# Fitting a helical minibinder to a HicB-like antitoxin

Greasy side chains gain from being buried, while charges and backbone polar groups must give up water to meet a partner. A binder has to handle both at this site, where aromatic and aliphatic residues lie among lysines, glutamates and the exposed backbone of a strand. The target is a HicB-like antitoxin domain-containing protein from a toxin-antitoxin system, and the binder is a helical chain of 63 residues.

Target sequence: MRYVYPCNIEGNETDGDGFTAIFPDVNGAITGGFTFKEALINAEDCLVVALSACVDCYEELPTPSPYQKGQELLTVQPVIAAQLDLYTAMREQNIGLPQLAQRLGISEDAAAPLLSLDYRTPIGQVIEAMYAVGCAPAVTEQVA

Starting binder: MTKEEFKEKLAEIAKRAKNGEITEYEFLQLRIELIKQIDDKSYLELKEENPDFFEDIYEAVYN

Co-folded model of the target and the binder:
Amino acid sequence: MRYVYPCNIEGNETDGDGFTAIFPDVNGAITGGFTFKEALINAEDCLVVALSACVDCYEELPTPSPYQKGQELLTVQPVIAAQLDLYTAMREQNIGLPQLAQRLGISEDAAAPLLSLDYRTPIGQVIEAMYAVGCAPAVTEQVA
Amino acid sequence: MTKEEFKEKLAEIAKRAKNGEITEYEFLQLRIELIKQIDDKSYLELKEENPDFFEDIYEAVYN
């Protein structure tokens, strides 16, 4: 499963206003920087925060639009991609955190980090949860 | 890094991704590392001057 979103980064350093990064597919995902590189780095974090908001609200993840010339392509770390795969499988089955915890035989408090989009979440635990909901991890998620 | 060096290195990592030697995630992260090694002006000029090159690179990796 791939979570690759196009990002428009516009501006220039000479105007003094810097650069603005906007994800056309992700409502409210706007950030920037004084340089192009700073805006790009901030956009990576911005994407994770915006997707985390979708997960926190049990909302459907935004669908990436096709690449258009001039855009940057940004994605998330493999552990976060695995968490988004887990989340997507849970939405498809209409299960929430309580049902996930029950399938894993753990408390809801112990299960909650599995859906907290944090690079520190052990990917092995996410993969185990994916199997519990009948979801096979992608190759990139298995090697992370 | 020069614009030509950037294009050459980006094409190399795209080929590795197309051949399955690296993942799509690794390709995107290596691309960002290349962007960090070229000055912003040169990178933005490269994008303006070579839109088809970048489109072809991404098509090769994701198709």

Every structure and outcome here is computed, and none has been confirmed by experiment. Each variant makes one change to the incumbent, the best design so far, and is compared with it.

## 1. Tyr62Gln

Tyr62, in the binder's fourth helix, rests against the target's Leu73. With glutamine there, the design ranks higher and becomes the incumbent.

Gln62 lies against target Arg2 instead. Elsewhere, binder Glu24 forms a salt bridge with Arg2, and binder Tyr25 moves from target residues 76 to 78 over to Tyr3, hydrogen bonding to its backbone. The gain may owe more to this rearrangement than to glutamine itself.

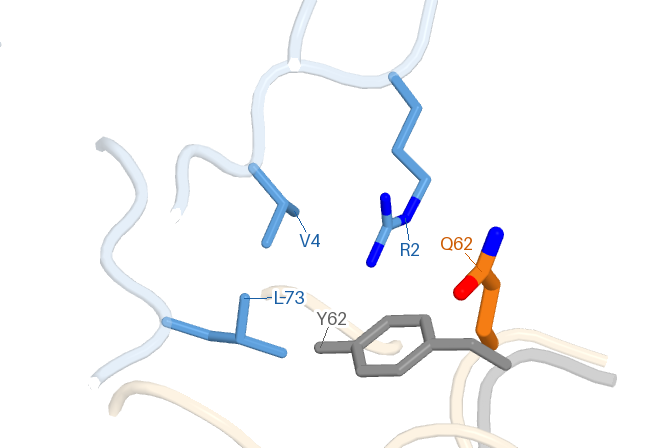
Tyr62Gln beside target Arg2, Val4 and Leu73, with the old side chain in gray, the new one in orange and target residues in blue. In every panel, a dashed line is a polar contact in that particular model; the text goes by what most predictions agree on, which may be fewer bonds.

## 2. Glu55His

Also in the fourth helix, Glu55 touches the target's Tyr67 and Lys69 and forms a salt bridge with the lysine. Histidine brings a large predicted loss.

His55 keeps the Tyr67 contact but no longer engages Lys69. A mostly neutral ring is probably a poor substitute for a carboxylate beside this positive charge.

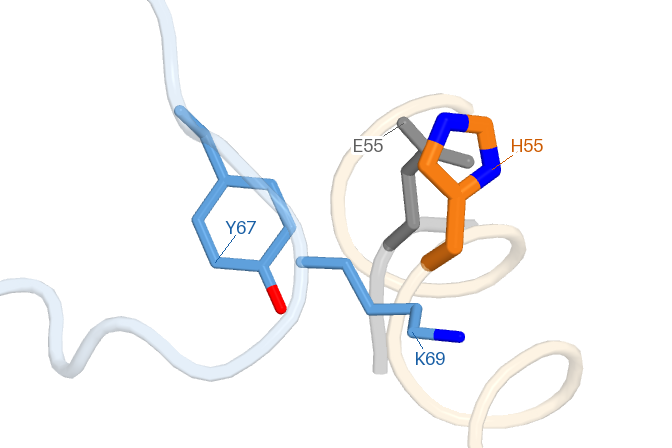
Glu55His with target Tyr67 and Lys69.

## 3. Asp39Gln

Asp39 sits in the loop between the binder's second and third helices and only grazes target Lys37. The change is predicted to impair binding.

Gln39 is just as peripheral, so its contacts do not explain the result. Aspartate may help to start the next helix, or attract the lysine from a distance.

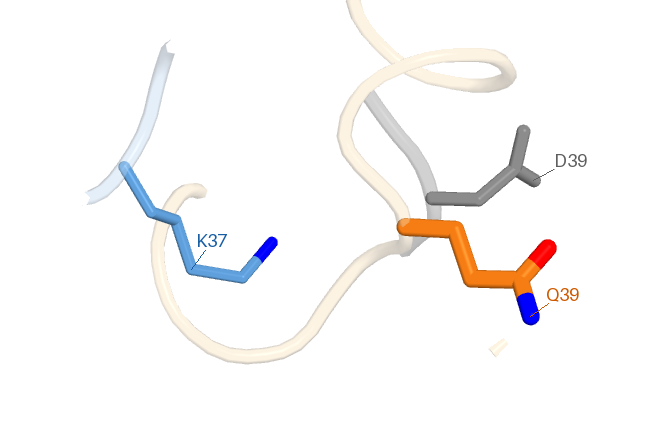
Asp39Gln near target Lys37.

## 4. Arg31Gln

From the binder's second helix, Arg31 makes a salt bridge with target Glu72 and a hydrogen bond to the backbone of Leu73. The glutamine variant ranks lower.

Gln31 finds no lasting partner on the target. Shorter and uncharged, it seems unable to reach the strand as arginine does.

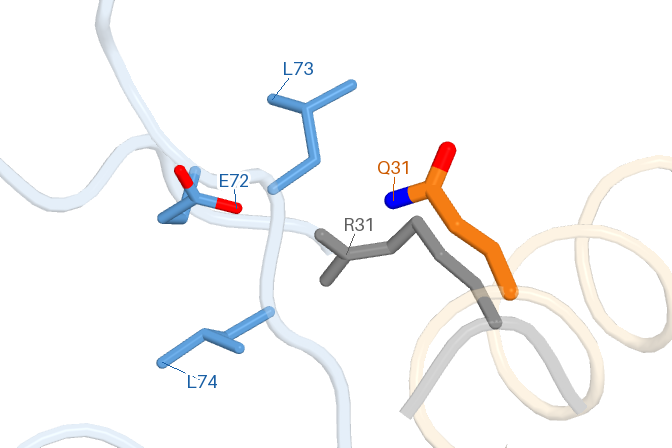
Arg31Gln alongside target Glu72, Leu73 and Leu74.

## 5. Gln62Lys

The incumbent's Gln62 lies against target Arg2. Lysine leaves the ranking essentially unchanged, and glutamine stays.

Lys62 touches the same arginine despite their like charges. Both side chains are long and flexible, which may let their charged tips stay apart in water.

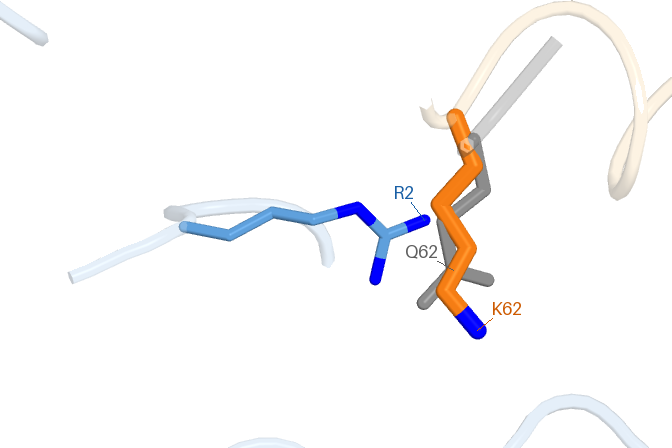
Gln62Lys next to target Arg2.

## 6. Tyr43Asp

Tyr43, in the binder's third helix, presses against the target's Phe36 and Glu72 and hydrogen bonds to the glutamate. With aspartate, the design ranks far lower.

The binder shifts on the target, leaving Asp43 against Thr35 and hydrogen bonded to the backbone of Lys37. Aspartate offers no ring for Phe36 and would repel Glu72, and either could contribute to the move.

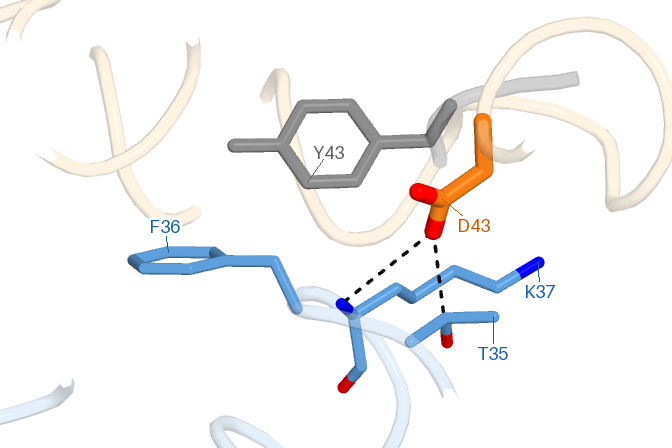
Tyr43Asp with target Thr35, Phe36 and Lys37, the old binder overlaid on the new pose.

## 7. Ile32Met

In the binder's second helix, Ile32 contacts Leu40 and Glu44 on a target helix. Methionine gives neither a predicted gain nor a loss, so isoleucine remains.

Met32 touches the same residues, though binder Arg31 loses its salt bridge with target Glu72. This patch appears to accept nonpolar side chains of differing shape.

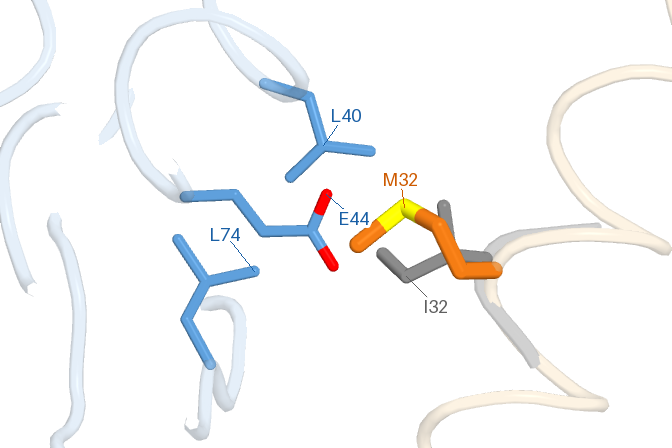
Ile32Met among target Leu40, Glu44 and Leu74.

## 8. Glu24Pro

Glu24, near the start of the binder's second helix, lies along target Arg2 and pairs with its charge. The result with proline is a predicted loss.

Pro24 has no consistent contact with the target, and binder Gln62 also parts from Arg2. Removing the acid is a likely cause, although proline may also alter the local backbone.

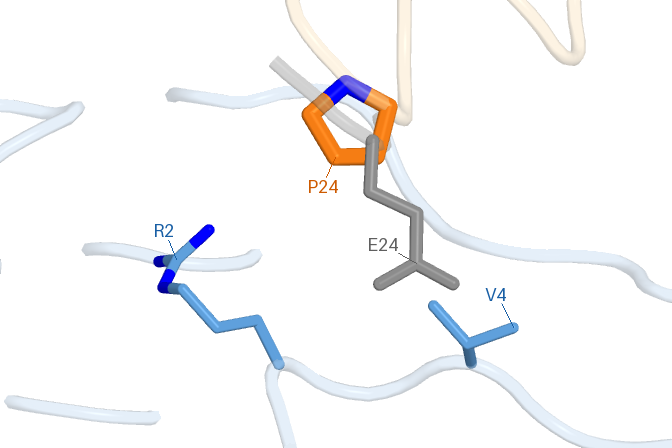
Glu24Pro with target Arg2 and Val4.

## 9. Tyr43Phe

This change removes only the hydroxyl from Tyr43, which contacts target Phe36 and hydrogen bonds to Glu72. It is predicted to impair binding severely.

Phe43 still meets Phe36 but loses Glu72 altogether. A ring alone is apparently not enough, which points to the hydrogen bond as a major part of tyrosine's contribution.

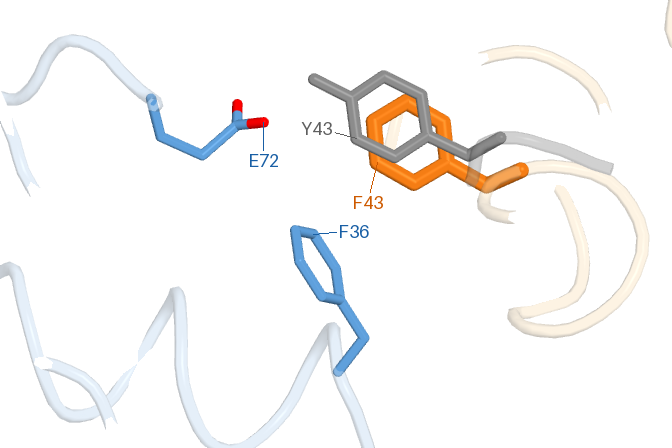
Tyr43Phe with target Phe36 and Glu72.

## 10. Phe54Leu

Phe54, in the binder's fourth helix, makes only glancing contact with target Tyr67. Leucine ranks lower.

Leu54 brushes target Glu72 instead, and such faint contacts say little about the loss. The larger ring may support the binder's own helix arrangement, a possibility consistent with binder Glu24 losing its distant salt bridge to target Arg2.

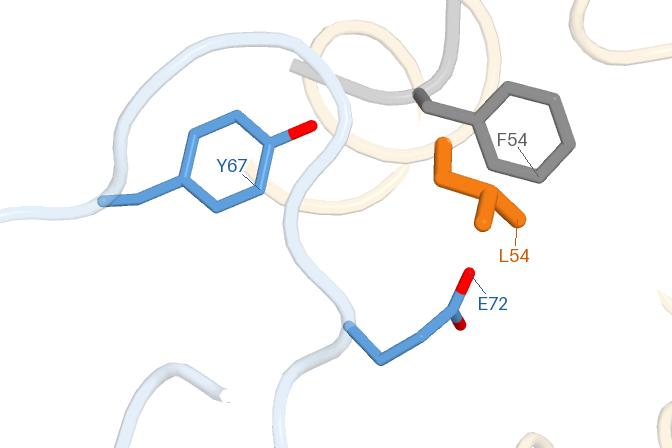
Phe54Leu near target Tyr67 and Glu72.

## 11. Tyr25Phe

In the incumbent's second helix, Tyr25 touches the target's Tyr3, Thr75 and Ala81 and hydrogen bonds to the backbone of Tyr3. A large predicted loss follows the switch to phenylalanine.

Phe25 lies along target Thr75, Val76, Gln77 and Pro78, without a hydrogen bond. Tyrosine reaches the backbone of Val76 in several other variants, so the hydroxyl probably matters more than any particular partner.

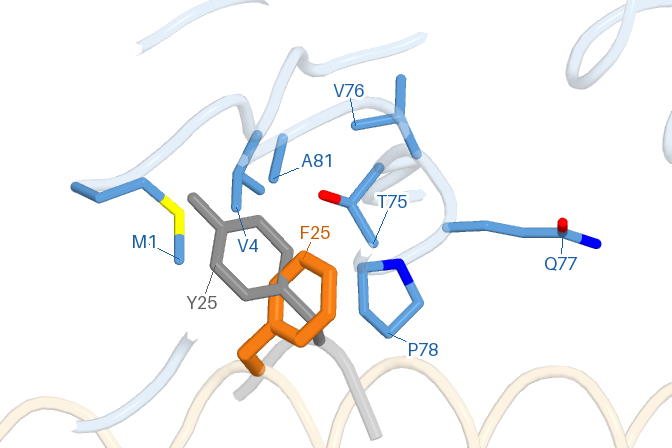
Tyr25Phe amid target Met1, Val4, Thr75, Val76, Gln77, Pro78 and Ala81.

## 12. Tyr43Trp

Here a larger aromatic replaces the tyrosine that spans target Phe36 and Glu72. The variant ranks far below the incumbent.

Trp43 retains only the Phe36 contact. Tryptophan can donate a hydrogen bond, but its ring nitrogen sits differently from tyrosine's hydroxyl and seems badly placed for Glu72.

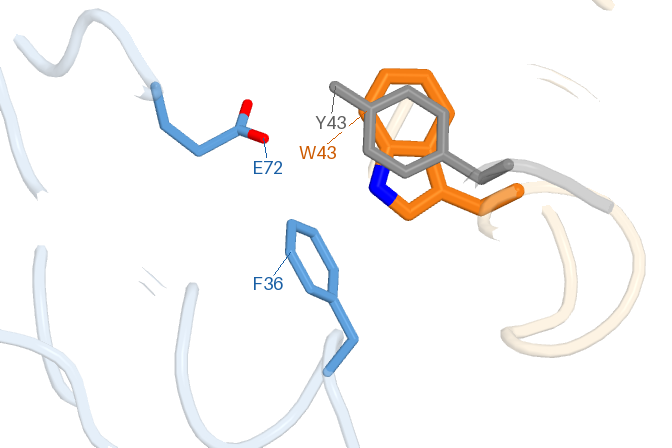
Tyr43Trp with target Phe36 and Glu72.

## 13. Tyr43Lys

Lysine puts a flexible chain and a positive charge where Tyr43 meets target Phe36 and Glu72. The predicted loss is large.

The complex has no reliable modelled arrangement, so no new contacts can be assigned. Lysine could in principle pair with Glu72, but that apparently cannot replace a rigid ring carrying a well-placed donor.

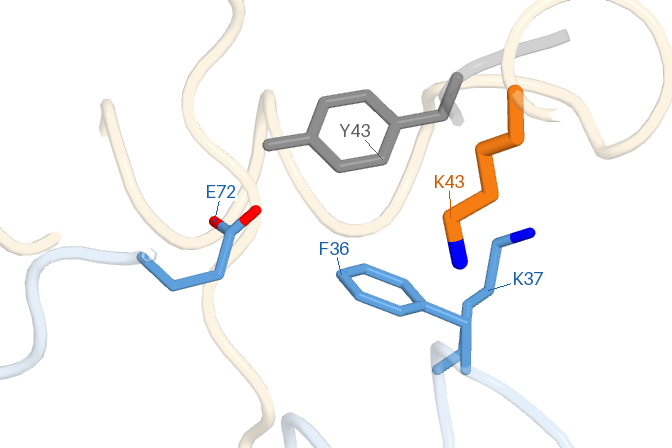
Tyr43Lys with target Phe36, Lys37 and Glu72, the variant overlaid on the earlier design's pose.

## 14. Asp52Asn

Asp52, in the binder's fourth helix, shares target Lys69 with binder Glu55, each forming a salt bridge. Asparagine is predicted to impair binding greatly.

Asn52 only skims the lysine. Because the two side chains are nearly the same shape, the missing charge is the likeliest cause. Together with Glu55His, this suggests that Lys69 needs both acids.

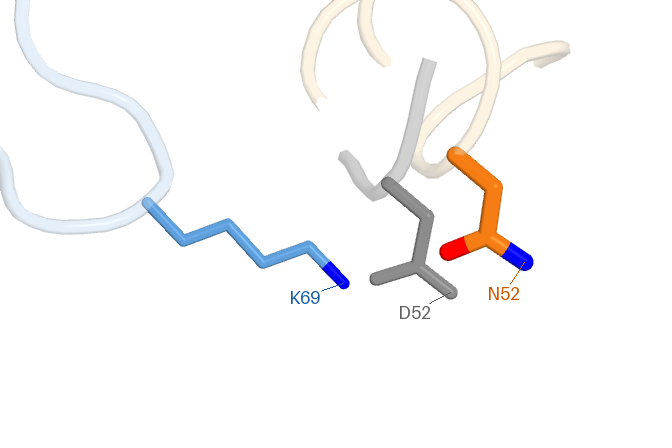
Asp52Asn beside target Lys69.

## 15. Leu28Asp

Leu28, in the binder's second helix, rests on the target's strand residues Val4 and Thr75. Aspartate is predicted to improve binding, and this variant takes over as incumbent, keeping Gln62.

Asp28 stays against Thr75 but leaves Val4 and sits near the like charge of target Glu44. Binder Tyr25 moves from target Tyr3 back to Val76, Gln77 and Pro78. These contacts do not explain the gain, since losing a nonpolar contact and approaching another acid would ordinarily be costs.

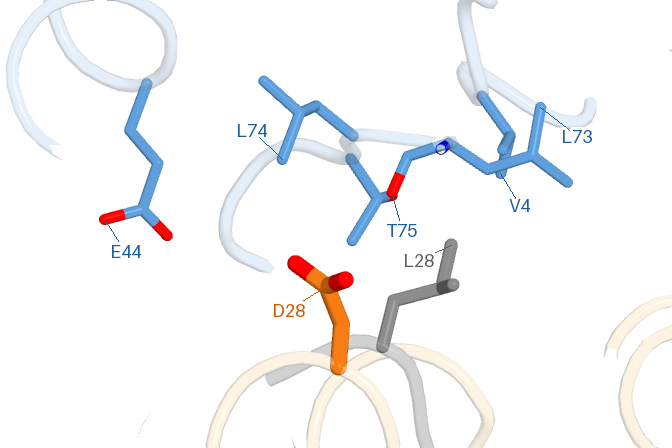
Leu28Asp with target Val4, Glu44, Leu73, Leu74 and Thr75.

## 16. Tyr58Val

Tyr58 extends from the binder's fourth helix to touch both Tyr67 and Leu73 of the target. Valine ranks lower than the new incumbent.

Val58 reaches only Leu73, and a new salt bridge between binder Asp28 and target Arg2 does not make up the difference. Spanning the target's loop and strand probably takes a larger side chain.

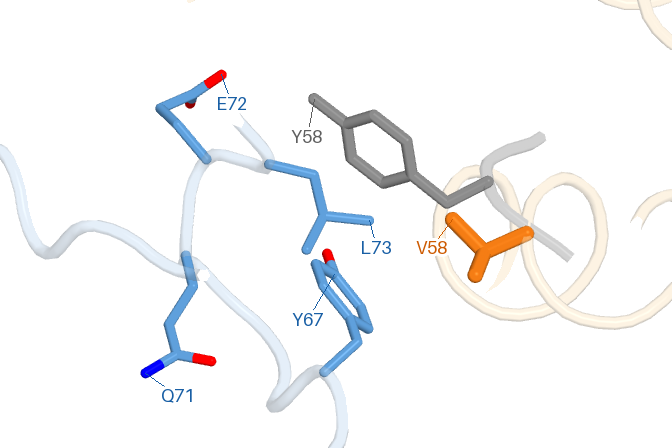
Tyr58Val with target Tyr67, Gln71, Glu72 and Leu73.

## 17. Gln29Arg

Gln29, in the binder's second helix, hydrogen bonds to target Glu44. Arginine ranks about level with it and is not carried forward.

Arg29 makes a salt bridge with the same glutamate, while binder Ile32 trades Glu44 for Leu40. The charge pair may gain little over a neutral hydrogen bond once the cost of shedding water is paid.

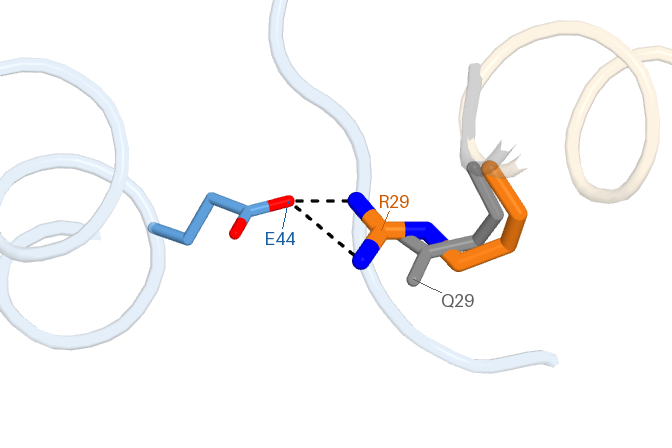
Gln29Arg facing target Glu44.

## 18. Tyr43Asn

With Asp28 now in place, Tyr43 still contacts target Phe36 and hydrogen bonds to Glu72. Changing it to asparagine produces a large predicted loss.

The binder's placement becomes too uncertain to interpret. Asparagine can donate a hydrogen bond, but it presumably lacks both the reach for Glu72 and the surface to cover Phe36.

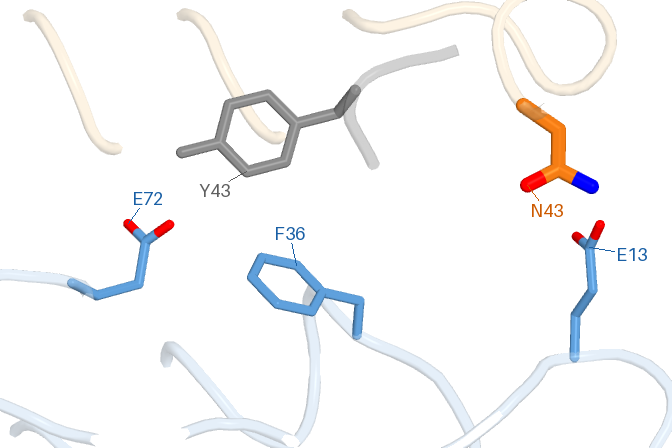
Tyr43Asn with target Glu13, Phe36 and Glu72, the variant overlaid on the earlier design's pose.

## 19. Gln62Tyr

In the incumbent, Gln62 touches target Arg2 and hydrogen bonds to it. Restoring the original tyrosine makes no clear difference to the ranking, and glutamine is retained.

Tyr62 contacts target Arg2, Val4 and Leu73, and its backbone hydrogen bonds to Arg2. Glutamine's earlier advantage is not seen alongside Asp28, so it seems to depend on the rest of the interface.

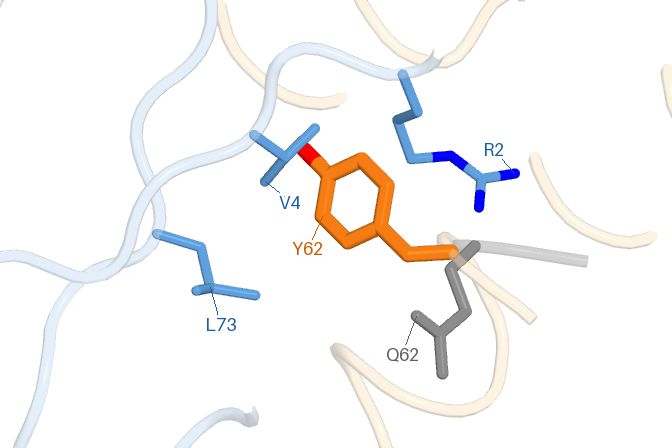
Gln62Tyr with target Arg2, Val4 and Leu73.

## What this target wants

The best design combines Leu28Asp/Tyr62Gln. It ranks far higher than the starting binder, and its interface is predicted with confidence.

Final binder: MTKEEFKEKLAEIAKRAKNGEITEYEFDQLRIELIKQIDDKSYLELKEENPDFFEDIYEAVQN

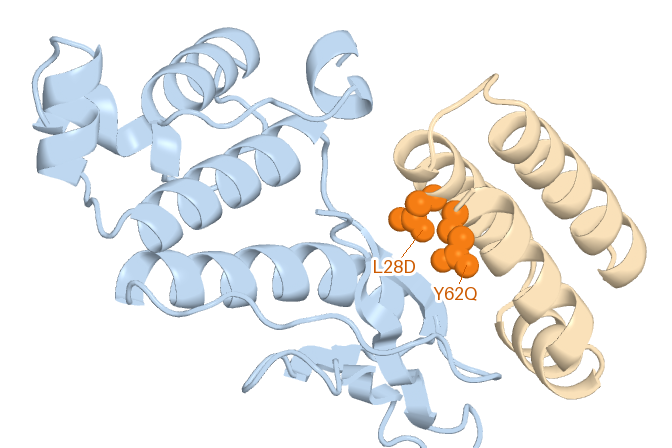
The final complex, with the target in pale blue, the binder in pale orange and the side chains that differ from the start as orange spheres.

The predictions favor tyrosine at binder position 43, with its ring against target Phe36 and its hydroxyl on Glu72. Every replacement tried, whether aromatic, charged or neutral polar, ranks far lower. They also strongly favor tyrosine over phenylalanine at position 25, near target Thr75 to Pro78, and acids at both 52 and 55, facing target Lys69.

Around that core, they favor arginine at binder position 31 for target Glu72 and the Leu73 backbone, glutamate at 24 for Arg2, and a large ring at 58 for Tyr67 and Leu73. Binder Asp39 and Phe54 are worth keeping despite their slight contact with the target.

There is more freedom at binder position 32, which takes isoleucine or methionine, at 29, which takes glutamine or arginine, and at 62, where the preference depends on context. Aspartate is favored over leucine at 28, though without a clear chemical reason.

Above all, the predictions argue against removing the hydroxyl from binder Tyr25 or Tyr43, or neutralizing either acid beside target Lys69. Changes that look conservative at these positions bring large predicted losses.